Interviewer: The target is a bacterial DUF86 domain-containing protein: MIAATPIRERLLEIEANARLLAELRATPVEAFVREPKVYKLAERCFQVAIECMIDVADHLIAERGWPRPESGHEALRTLGAQGVLPLSFAERIAPMAGLRNLLVHGYMAIDRRKLHSHLSRVEDFREFIRHVEAYLAASP

The starting binder is a nanobody, numbered sequentially along its chain: QVQLVESGGGLVQVGGSLRLSCVVSGSIDRIDAMGWYRQAPGKRREMVADIDSYGTTGYAGSVKGRFTISRDNAKKTSYLQMNNVKPEDTGVYYCRLFGDRIYWGQGTQVTVSS

Structure prediction before any mutation:
């Protein structure tokens, strides 16, 4: 039996940040790159949403006794291998662990135009939520 | 009600080929992907391949290069082409639908013989 409440709390956090990112996506790229209140909010929303996705993966891996991943990238791919996510989808989203690392460390200036282009990925967060919720419903 | 019906299983010789089909019937809100899993006796069910609504595919390493998944969106059907089959491919093959909930087919037996 999977303890679902901590996972669902993280899914709510992903949804909240994805909603903000969807609003920010409406911002024209030229306005986005010039306004720190906008691009810094987007950076934070991406960081939090991706961290929560990796946290969900780590919780499921631990609850199920699946092989311990060495990275957030591997944690997300494990969800595909274990059938929580489609394997094709897990492969598509695993690189988000790299984006989160760049946002957290700040060692390189984030290309603001490239960050804006990542706003098209809001549906990936929503798809992640759908798959995890479907998995939990099948595993009460 | 949503039902997944597999067909195409059976006996196949090592090195041979087999094609599995899975038809989705009924009304479903959303199909994010269709996939195939397999289970050998005494082992856990494992991912084989899946394909999303845009045609993007994922394969388990053990079948990559030998198996091909495809789908016909109009017929709500997925196909698993199994080429160059090996004894370890023996098992029950299950169709799975990734959507608003998890749906499984009843399974079709594939037996690889020498």
């Amino acid at each position: 039996m999977i303890a679902a409440t901590p996972i669902r709390e993280r899914l709510l956090e992903i949804e909240a940040n994805a909603r903000l990112l969807a609003e920010l996506r409406a911002t024209p790229v030229e306005a986005f790159v010039r306004e720190p209140k906008v691009y810094k909010l987007a950076e934070r929303c991406f960081q939090v949403a991706i961290e929560c996705m990796i946290d969900v993966a780590d919780h499921l891996i631990a609850e199920r006794g699946w092989p311990r991943p060495e990275s957030g990238h591997e944690a997300l791919r494990t969800l595909g291998a274990q059938g929580v996510l489609p394997l094709s989808f897990a492969e598509r989203i695993a690189p988000m662990a790299g984006l989160r690392n760049l946002l957290v460390h700040g060692y390189m200036a984030i290309d603001r135009r490239k960050l804006h282009s990542h706003l098209s990925r809001v549906e990936d967060f929503r798809e992640f939520i759908r798959h995890v919720e479907a998995y939990l419903a099948a595993s009460p | 009600q949503v039902q997944l019906v597999e067909s195409g299983g059976g006996l196949v010789q090592v090195g041979g080929s087999l094609r599995l089909s899975c038809v989705v019937s009924g009304s479903i809100d959303r199909i994010d992907a269709m996939g195939w899993y397999r289970q050998a006796p005494g082992k856990r069910r494992e991912m084989v391949a899946d394909i999303d609504s845009y045609g993007t595919t994922g394969y388990a390493g053990s079948v990559k290069g030998r198996f091909t998944i495809s789908r016909d969106n109009a017929k709500k059907t997925s196909y698993l082409q199994m080429n160059n089959v090996k004894p370890e491919d023996t098992g029950v093959y299950y169709c799975r639908l990734f959507g608003d909930r998890i749906y499984w087919g009843q399974g079709t037996q594939v037996t690889v013989s020498s």

Where does it sit?

Designer: On the target's Gly83 to Pro86 loop, the helix running on from Leu87, and another helix spanning Glu127 to Ala138. All three CDRs take part, along with the binder's framework residues Tyr37 and Met47. Every structure and binding effect here is computed, not measured.

Interviewer: Take F98P. Phe98, in CDR3, rests against the target's Leu85, Pro86 and His131. Does the binder hold on any differently?

Designer: Yes, it is predicted to lose hold, and no reliable pose emerges. Proline probably cannot cover the surface the phenyl ring does. The start remains our working design, the best so far.

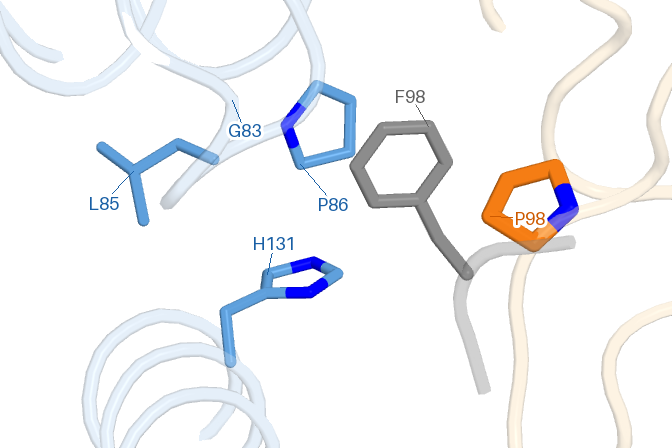
F98P beside target Leu85, Pro86 and His131, with the old side chain gray, the new one orange and target residues blue. Each close-up shows one of several predicted models, with close polar atoms joined by dashes; some don't hold up in repeat predictions, and the text doesn't count them.

Interviewer: Gly58, in CDR2, grazes the target's Leu87 and Ser88. What's the likely effect of G58L?

Designer: Likely a loss in binding, with no dependable placement. There may be too little room for leucine, so glycine stays.

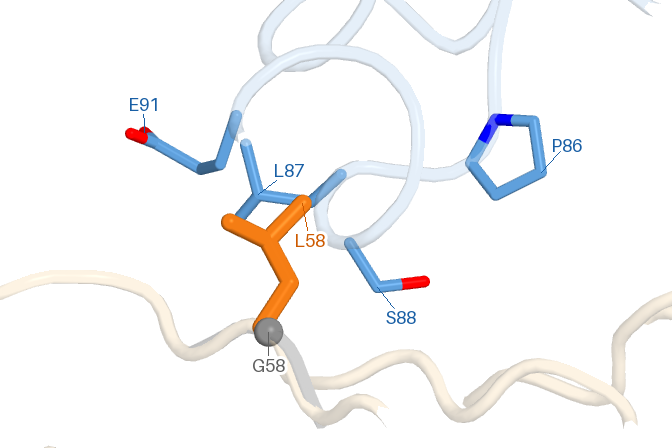
G58L overlaid on the earlier pose, near target Leu87 and Ser88.

Interviewer: Would G58H, at that same glycine, strengthen the grip?

Designer: No, the predicted grip weakens and the pose is uncertain. A polar ring fares like a greasy chain, which suggests bulk is the trouble.

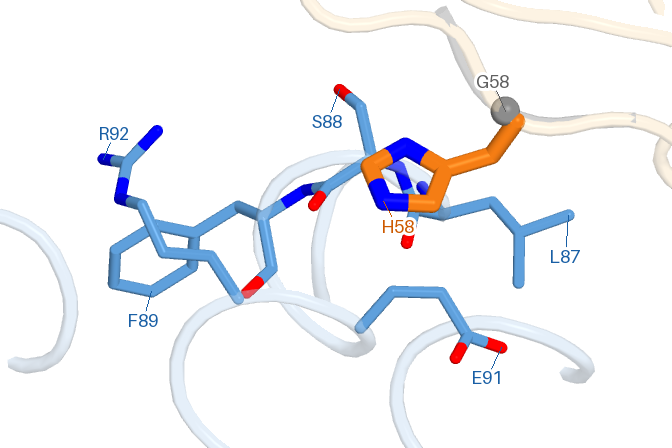
G58H overlaid on the earlier pose, near target Leu87, Ser88 and Glu91.

Interviewer: In CDR3, Gly99 brushes the target's Ala134 and Ile102 leans on it. Does G99L+I102V damage binding?

Designer: It doesn't; predicted binding improves, and the pair enters the working design. Leu99 still only brushes Ala134, while Val102 meets both Ala134 and Ala138. A compact side chain may fit those small alanines better, but this step cannot separate the two mutations.

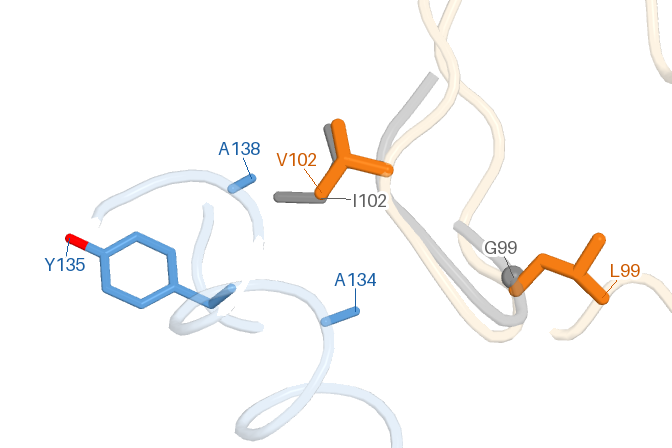
G99L+I102V beside target Ala134, Tyr135 and Ala138.

Interviewer: If we swap in F98L, replacing the ring against target Leu85, Pro86 and His131, does the hold change?

Designer: Yes, it falls sharply in the prediction, leaving no trustworthy pose. Leucine is hydrophobic too, so the ring's flat shape probably matters. Phe98 stays.

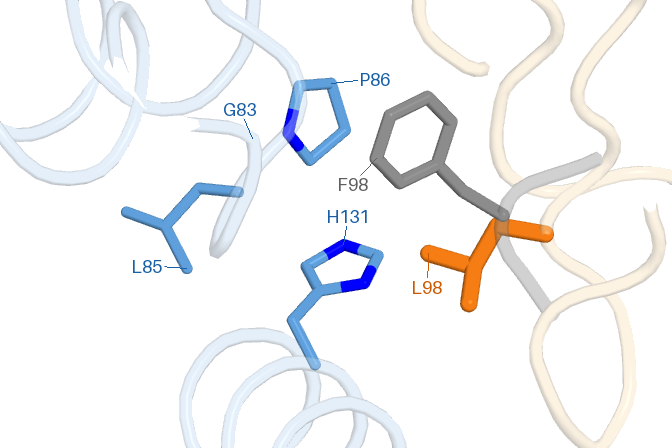
F98L overlaid on the earlier pose, near target Leu85, Pro86 and His131.

Interviewer: In CDR2, Asp50 touches the target's Pro86 and Leu87, and hydrogen-bonds to the backbone of Leu87 and Ser88 and to Ser88's side chain. Tyr54 skims target Arg92. What should we expect from D50V+Y54W?

Designer: Likely weaker binding, so neither is kept. The binder docks differently: Val50 meets the target's Leu102 and Met108, while Trp54 lies against its Pro95, Met96, His118 and Arg121, with a backbone hydrogen bond to Lys114. Valine cannot make aspartate's hydrogen bonds, which may release the original pose, though tryptophan could contribute.

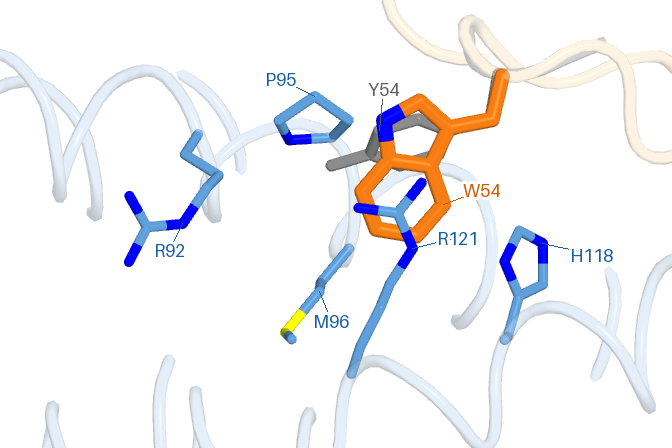
Y54W near target Pro95, Met96, His118 and Arg121, with the old binder overlaid on the variant's pose.

Interviewer: Thr57, also in CDR2, lightly touches the target's Ser88 and Glu91. Would T57L tighten the grip?

Designer: No, the modelled grip is much weaker, without a credible pose, and threonine stays. Such light contacts don't explain so large a loss; perhaps threonine supports the loop's shape.

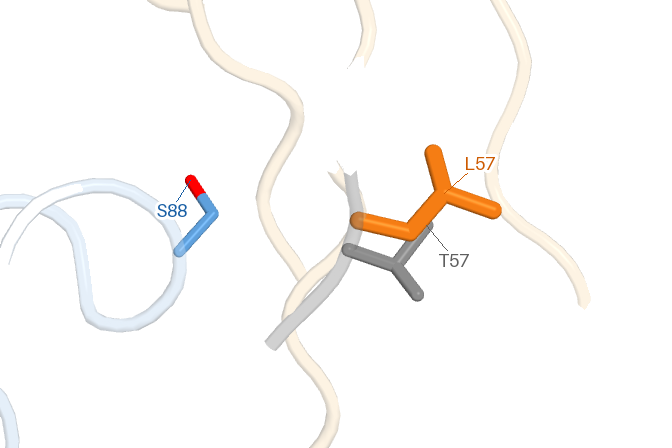
T57L beside target Ser88.

Interviewer: Asp32, in CDR1, forms a salt bridge with the target's Arg130 and touches His131 and the like-charged Glu127. Phe98 still covers Leu85, Pro86 and His131. Is D32E+F98V damaging?

Designer: It is; predicted binding suffers badly, no pose is convincing, and both are dropped. Losing the ring could be enough, judging by F98L, but the longer glutamate might also misplace its charge.

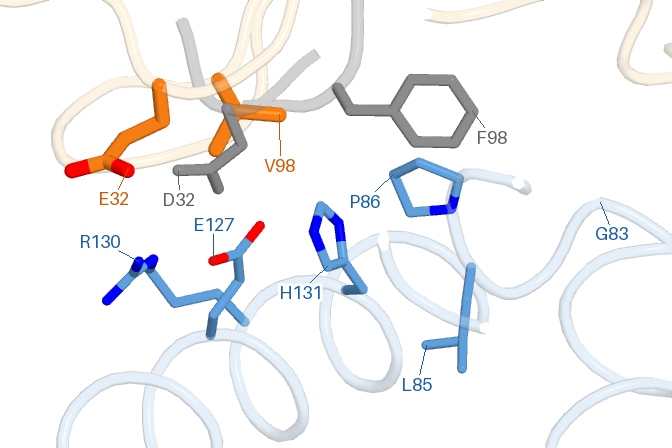
D32E+F98V near target Leu85, Pro86, Glu127, Arg130 and His131.

Interviewer: Asp52, in CDR2, makes a salt bridge with the target's Arg92. Does D52L alter the hold?

Designer: Yes, the binder is expected to lose much of its hold, and it finds no reliable position. Leucine offers the arginine no countercharge, the probable cause. We keep Asp52.

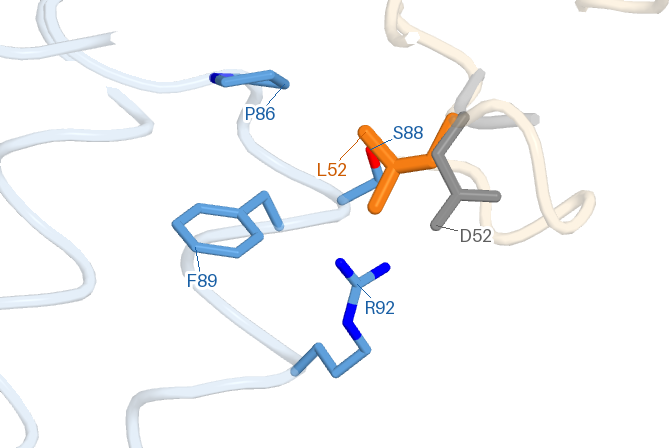
D52L overlaid on the earlier pose, near target Ser88 and Arg92.

Interviewer: What's the likely effect of Y54R, where the tyrosine only skims target Arg92?

Designer: Likely a large gain, and it joins the working design. Arg54 lies against Arg92 despite their shared positive charge. Arginines can stack, and the binder's Asp52 might ease the repulsion, but the contacts don't really account for a gain this size.

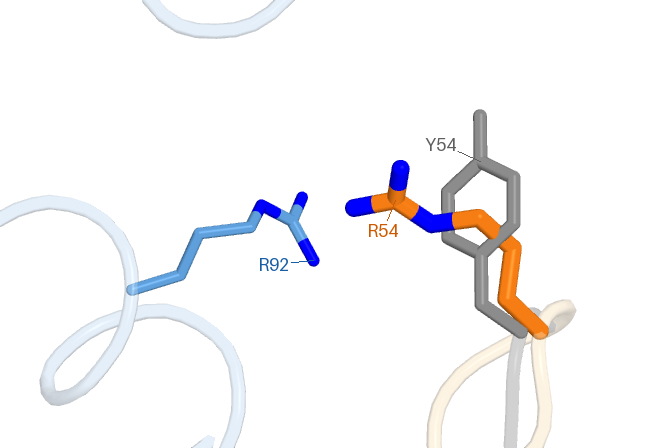
Y54R beside target Arg92.

Interviewer: Leu99 makes only glancing contact with the target's Arg130 and Ala134. Would L99A strengthen the grip?

Designer: Yes, it strengthens predicted binding, and we carry it forward. Ala99 just grazes Ala134, so no new contact explains this. Leucine's extra bulk was apparently unnecessary.

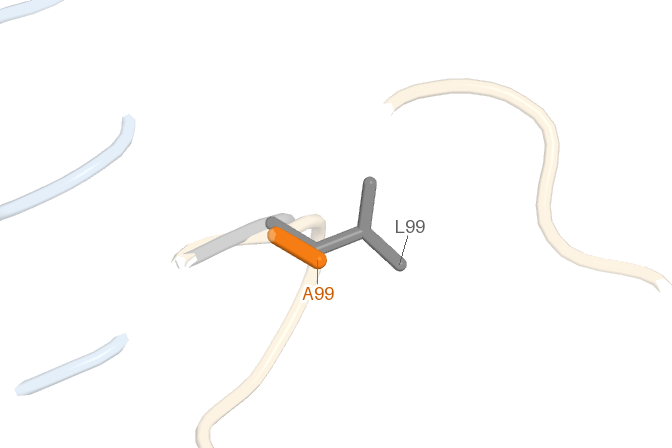
L99A, with no target residue close enough to be drawn.

Interviewer: Assess whether F98M, replacing the ring on target Leu85, Pro86 and His131, damages binding.

Designer: It does, severely in the prediction, so it is set aside. Met98 keeps only His131. The binder's Tyr37 loses target Gly83, and its Val102 loses Ala138. The binder gains contacts from Arg54 to Arg92, Thr56 to Ser88, and a salt bridge from Arg54 to Asp124, but they don't compensate. A flexible chain seems unable to span loop and helix as the ring does.

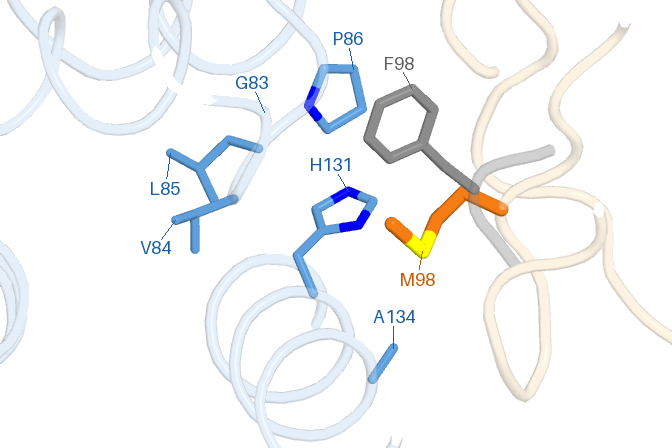
F98M near target Leu85, Pro86 and His131.

Interviewer: If we swap in D52S, at the salt bridge to target Arg92, is the hold any different?

Designer: Yes, the computed hold is far poorer, so Asp52 remains. The pose shifts: Ser52 hydrogen-bonds to the target's Glu9, while the binder's Tyr37 leaves Gly83 and its Arg54 leaves Arg92. With leucine and serine both losing, the negative charge looks like the requirement.

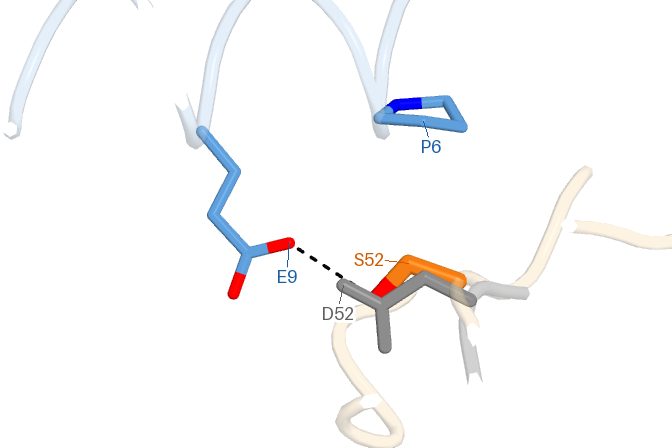
D52S near target Pro6 and Glu9, with the old binder overlaid on the variant's pose.

Interviewer: Asp50 touches target Pro86 and hydrogen-bonds to Leu87 and Ser88. What does D50G likely do?

Designer: It likely causes a large loss in binding and isn't kept. The binder sits differently, with Gly50 faintly touching the target's Leu102 and Met108. This time the mutation is alone, which supports the idea that aspartate's hydrogen bonds anchor the pose.

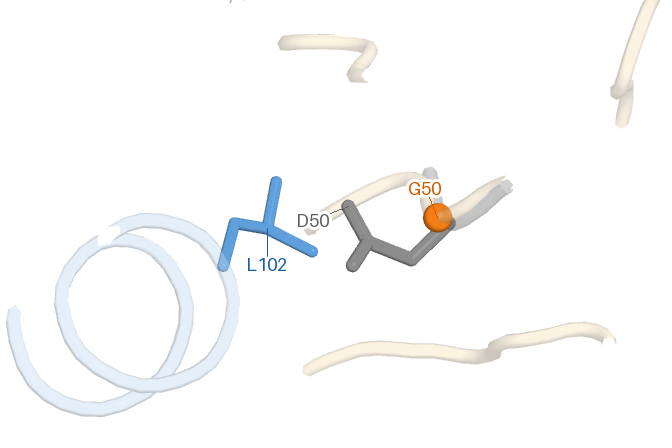
D50G near target Leu102, with the old binder overlaid on the variant's pose.

Interviewer: Arg30, in CDR1, lies against the target's like-charged Arg130. Would R30I improve the grip?

Designer: No, predicted binding stays roughly where it was, and the working design keeps Arg30. Ile30 has no lasting target contact. Lost packing and relieved repulsion may cancel, or neither may matter much.

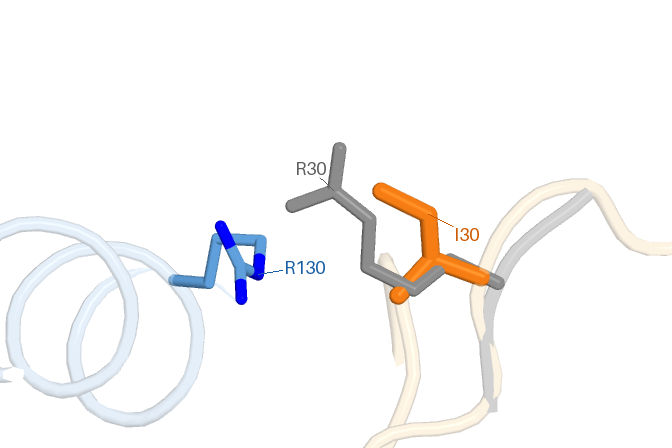
R30I beside target Arg130.

Interviewer: Asp32 pairs with target Arg130 and touches Glu127 and His131. Does D32Q hurt binding?

Designer: It does; modelled binding suffers greatly, so aspartate stays. Gln32 retains only His131, while the binder's Arg30 loses Arg130 and its Tyr37 loses Gly83. The salt bridge is probably worth more than any relief from repulsion by Glu127.

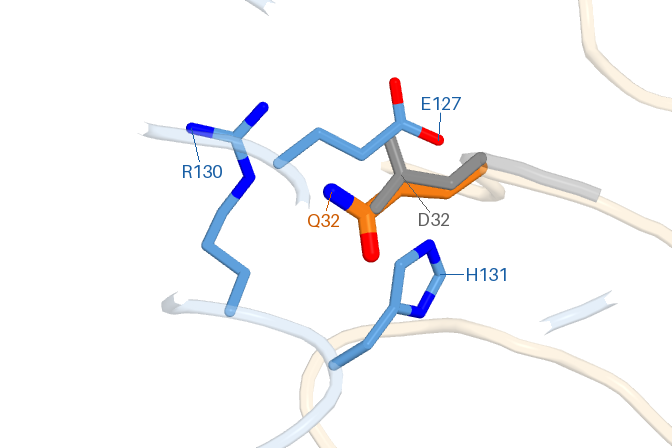
D32Q near target Glu127, Arg130 and His131.

Interviewer: With F98G in place of the ring on target Leu85, Pro86 and His131, does the binder hold differently?

Designer: Yes, it is predicted to hold far less well, with no settled pose. Glycine presumably leaves that surface bare and loosens CDR3. Phe98 stays.

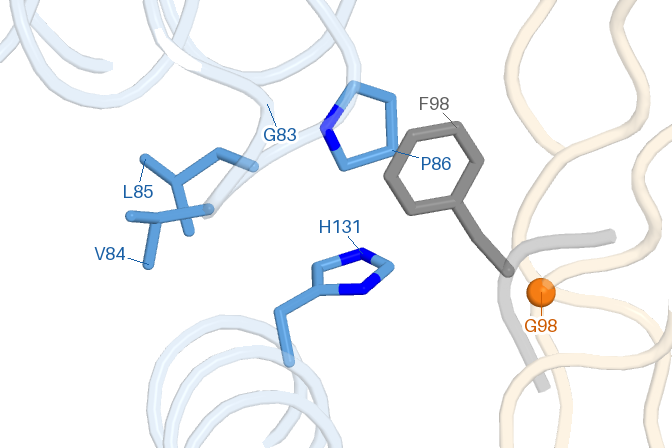
F98G near target Leu85, Pro86 and His131.

Interviewer: Phe98 has those same partners, and Val102 touches target Ala134 and Ala138. What's the likely effect of F98Y+V102L?

Designer: Likely a loss, so neither is adopted. Tyr98 preserves the ring's contacts, and Leu102 keeps Ala134 but trades Ala138 for Tyr135. The binder's Arg54 gains a salt bridge to target Asp124, while its Tyr37 loses Gly83. Either the added hydroxyl or the larger leucine might nudge the fit; we cannot tell which.

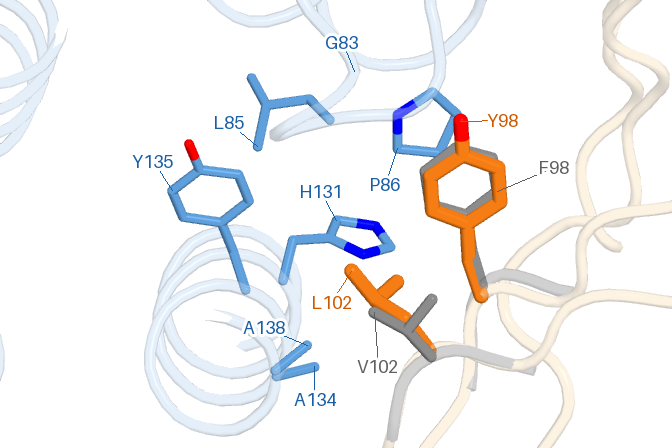
F98Y+V102L near target Leu85, Pro86, His131, Ala134, Tyr135 and Ala138.

Interviewer: Which design comes out best overall?

Designer: The one carrying Y54R+G99A+I102V relative to the start. It is predicted to bind far better, and its interface is modelled with confidence. Its sequence is: QVQLVESGGGLVQVGGSLRLSCVVSGSIDRIDAMGWYRQAPGKRREMVADIDSRGTTGYAGSVKGRFTISRDNAKKTSYLQMNNVKPEDTGVYYCRLFADRVYWGQGTQVTVSS

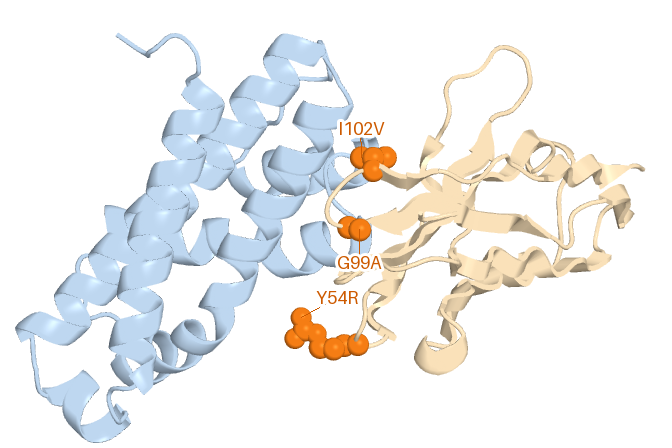
The final complex, with the target pale blue, the binder pale orange and the side chains that differ from the start as orange spheres.

Interviewer: What does this target want from a binder?

Designer: The predictions favor phenylalanine at binder position 98, spanning the target's Leu85, Pro86 and His131, and three aspartates: Asp32 paired with Arg130, Asp52 paired with Arg92, and Asp50 hydrogen-bonded to Leu87 and Ser88. Around that core, the binder's Ala33, Tyr37, Met47 and Arg96 touch the target's Gly83 to Leu87 stretch, though none was varied.

They also favor arginine at binder position 54, for reasons that remain unclear, and alanine over leucine at 99. Valine at 102 appears to suit the target's Ala134 and Ala138, although it was never tested alone, and position 30 tolerates isoleucine. They argue against neutralizing the aspartates, putting a nonaromatic residue at 98, or adding bulk at Thr57 and Gly58, however lightly those two seem to touch the target.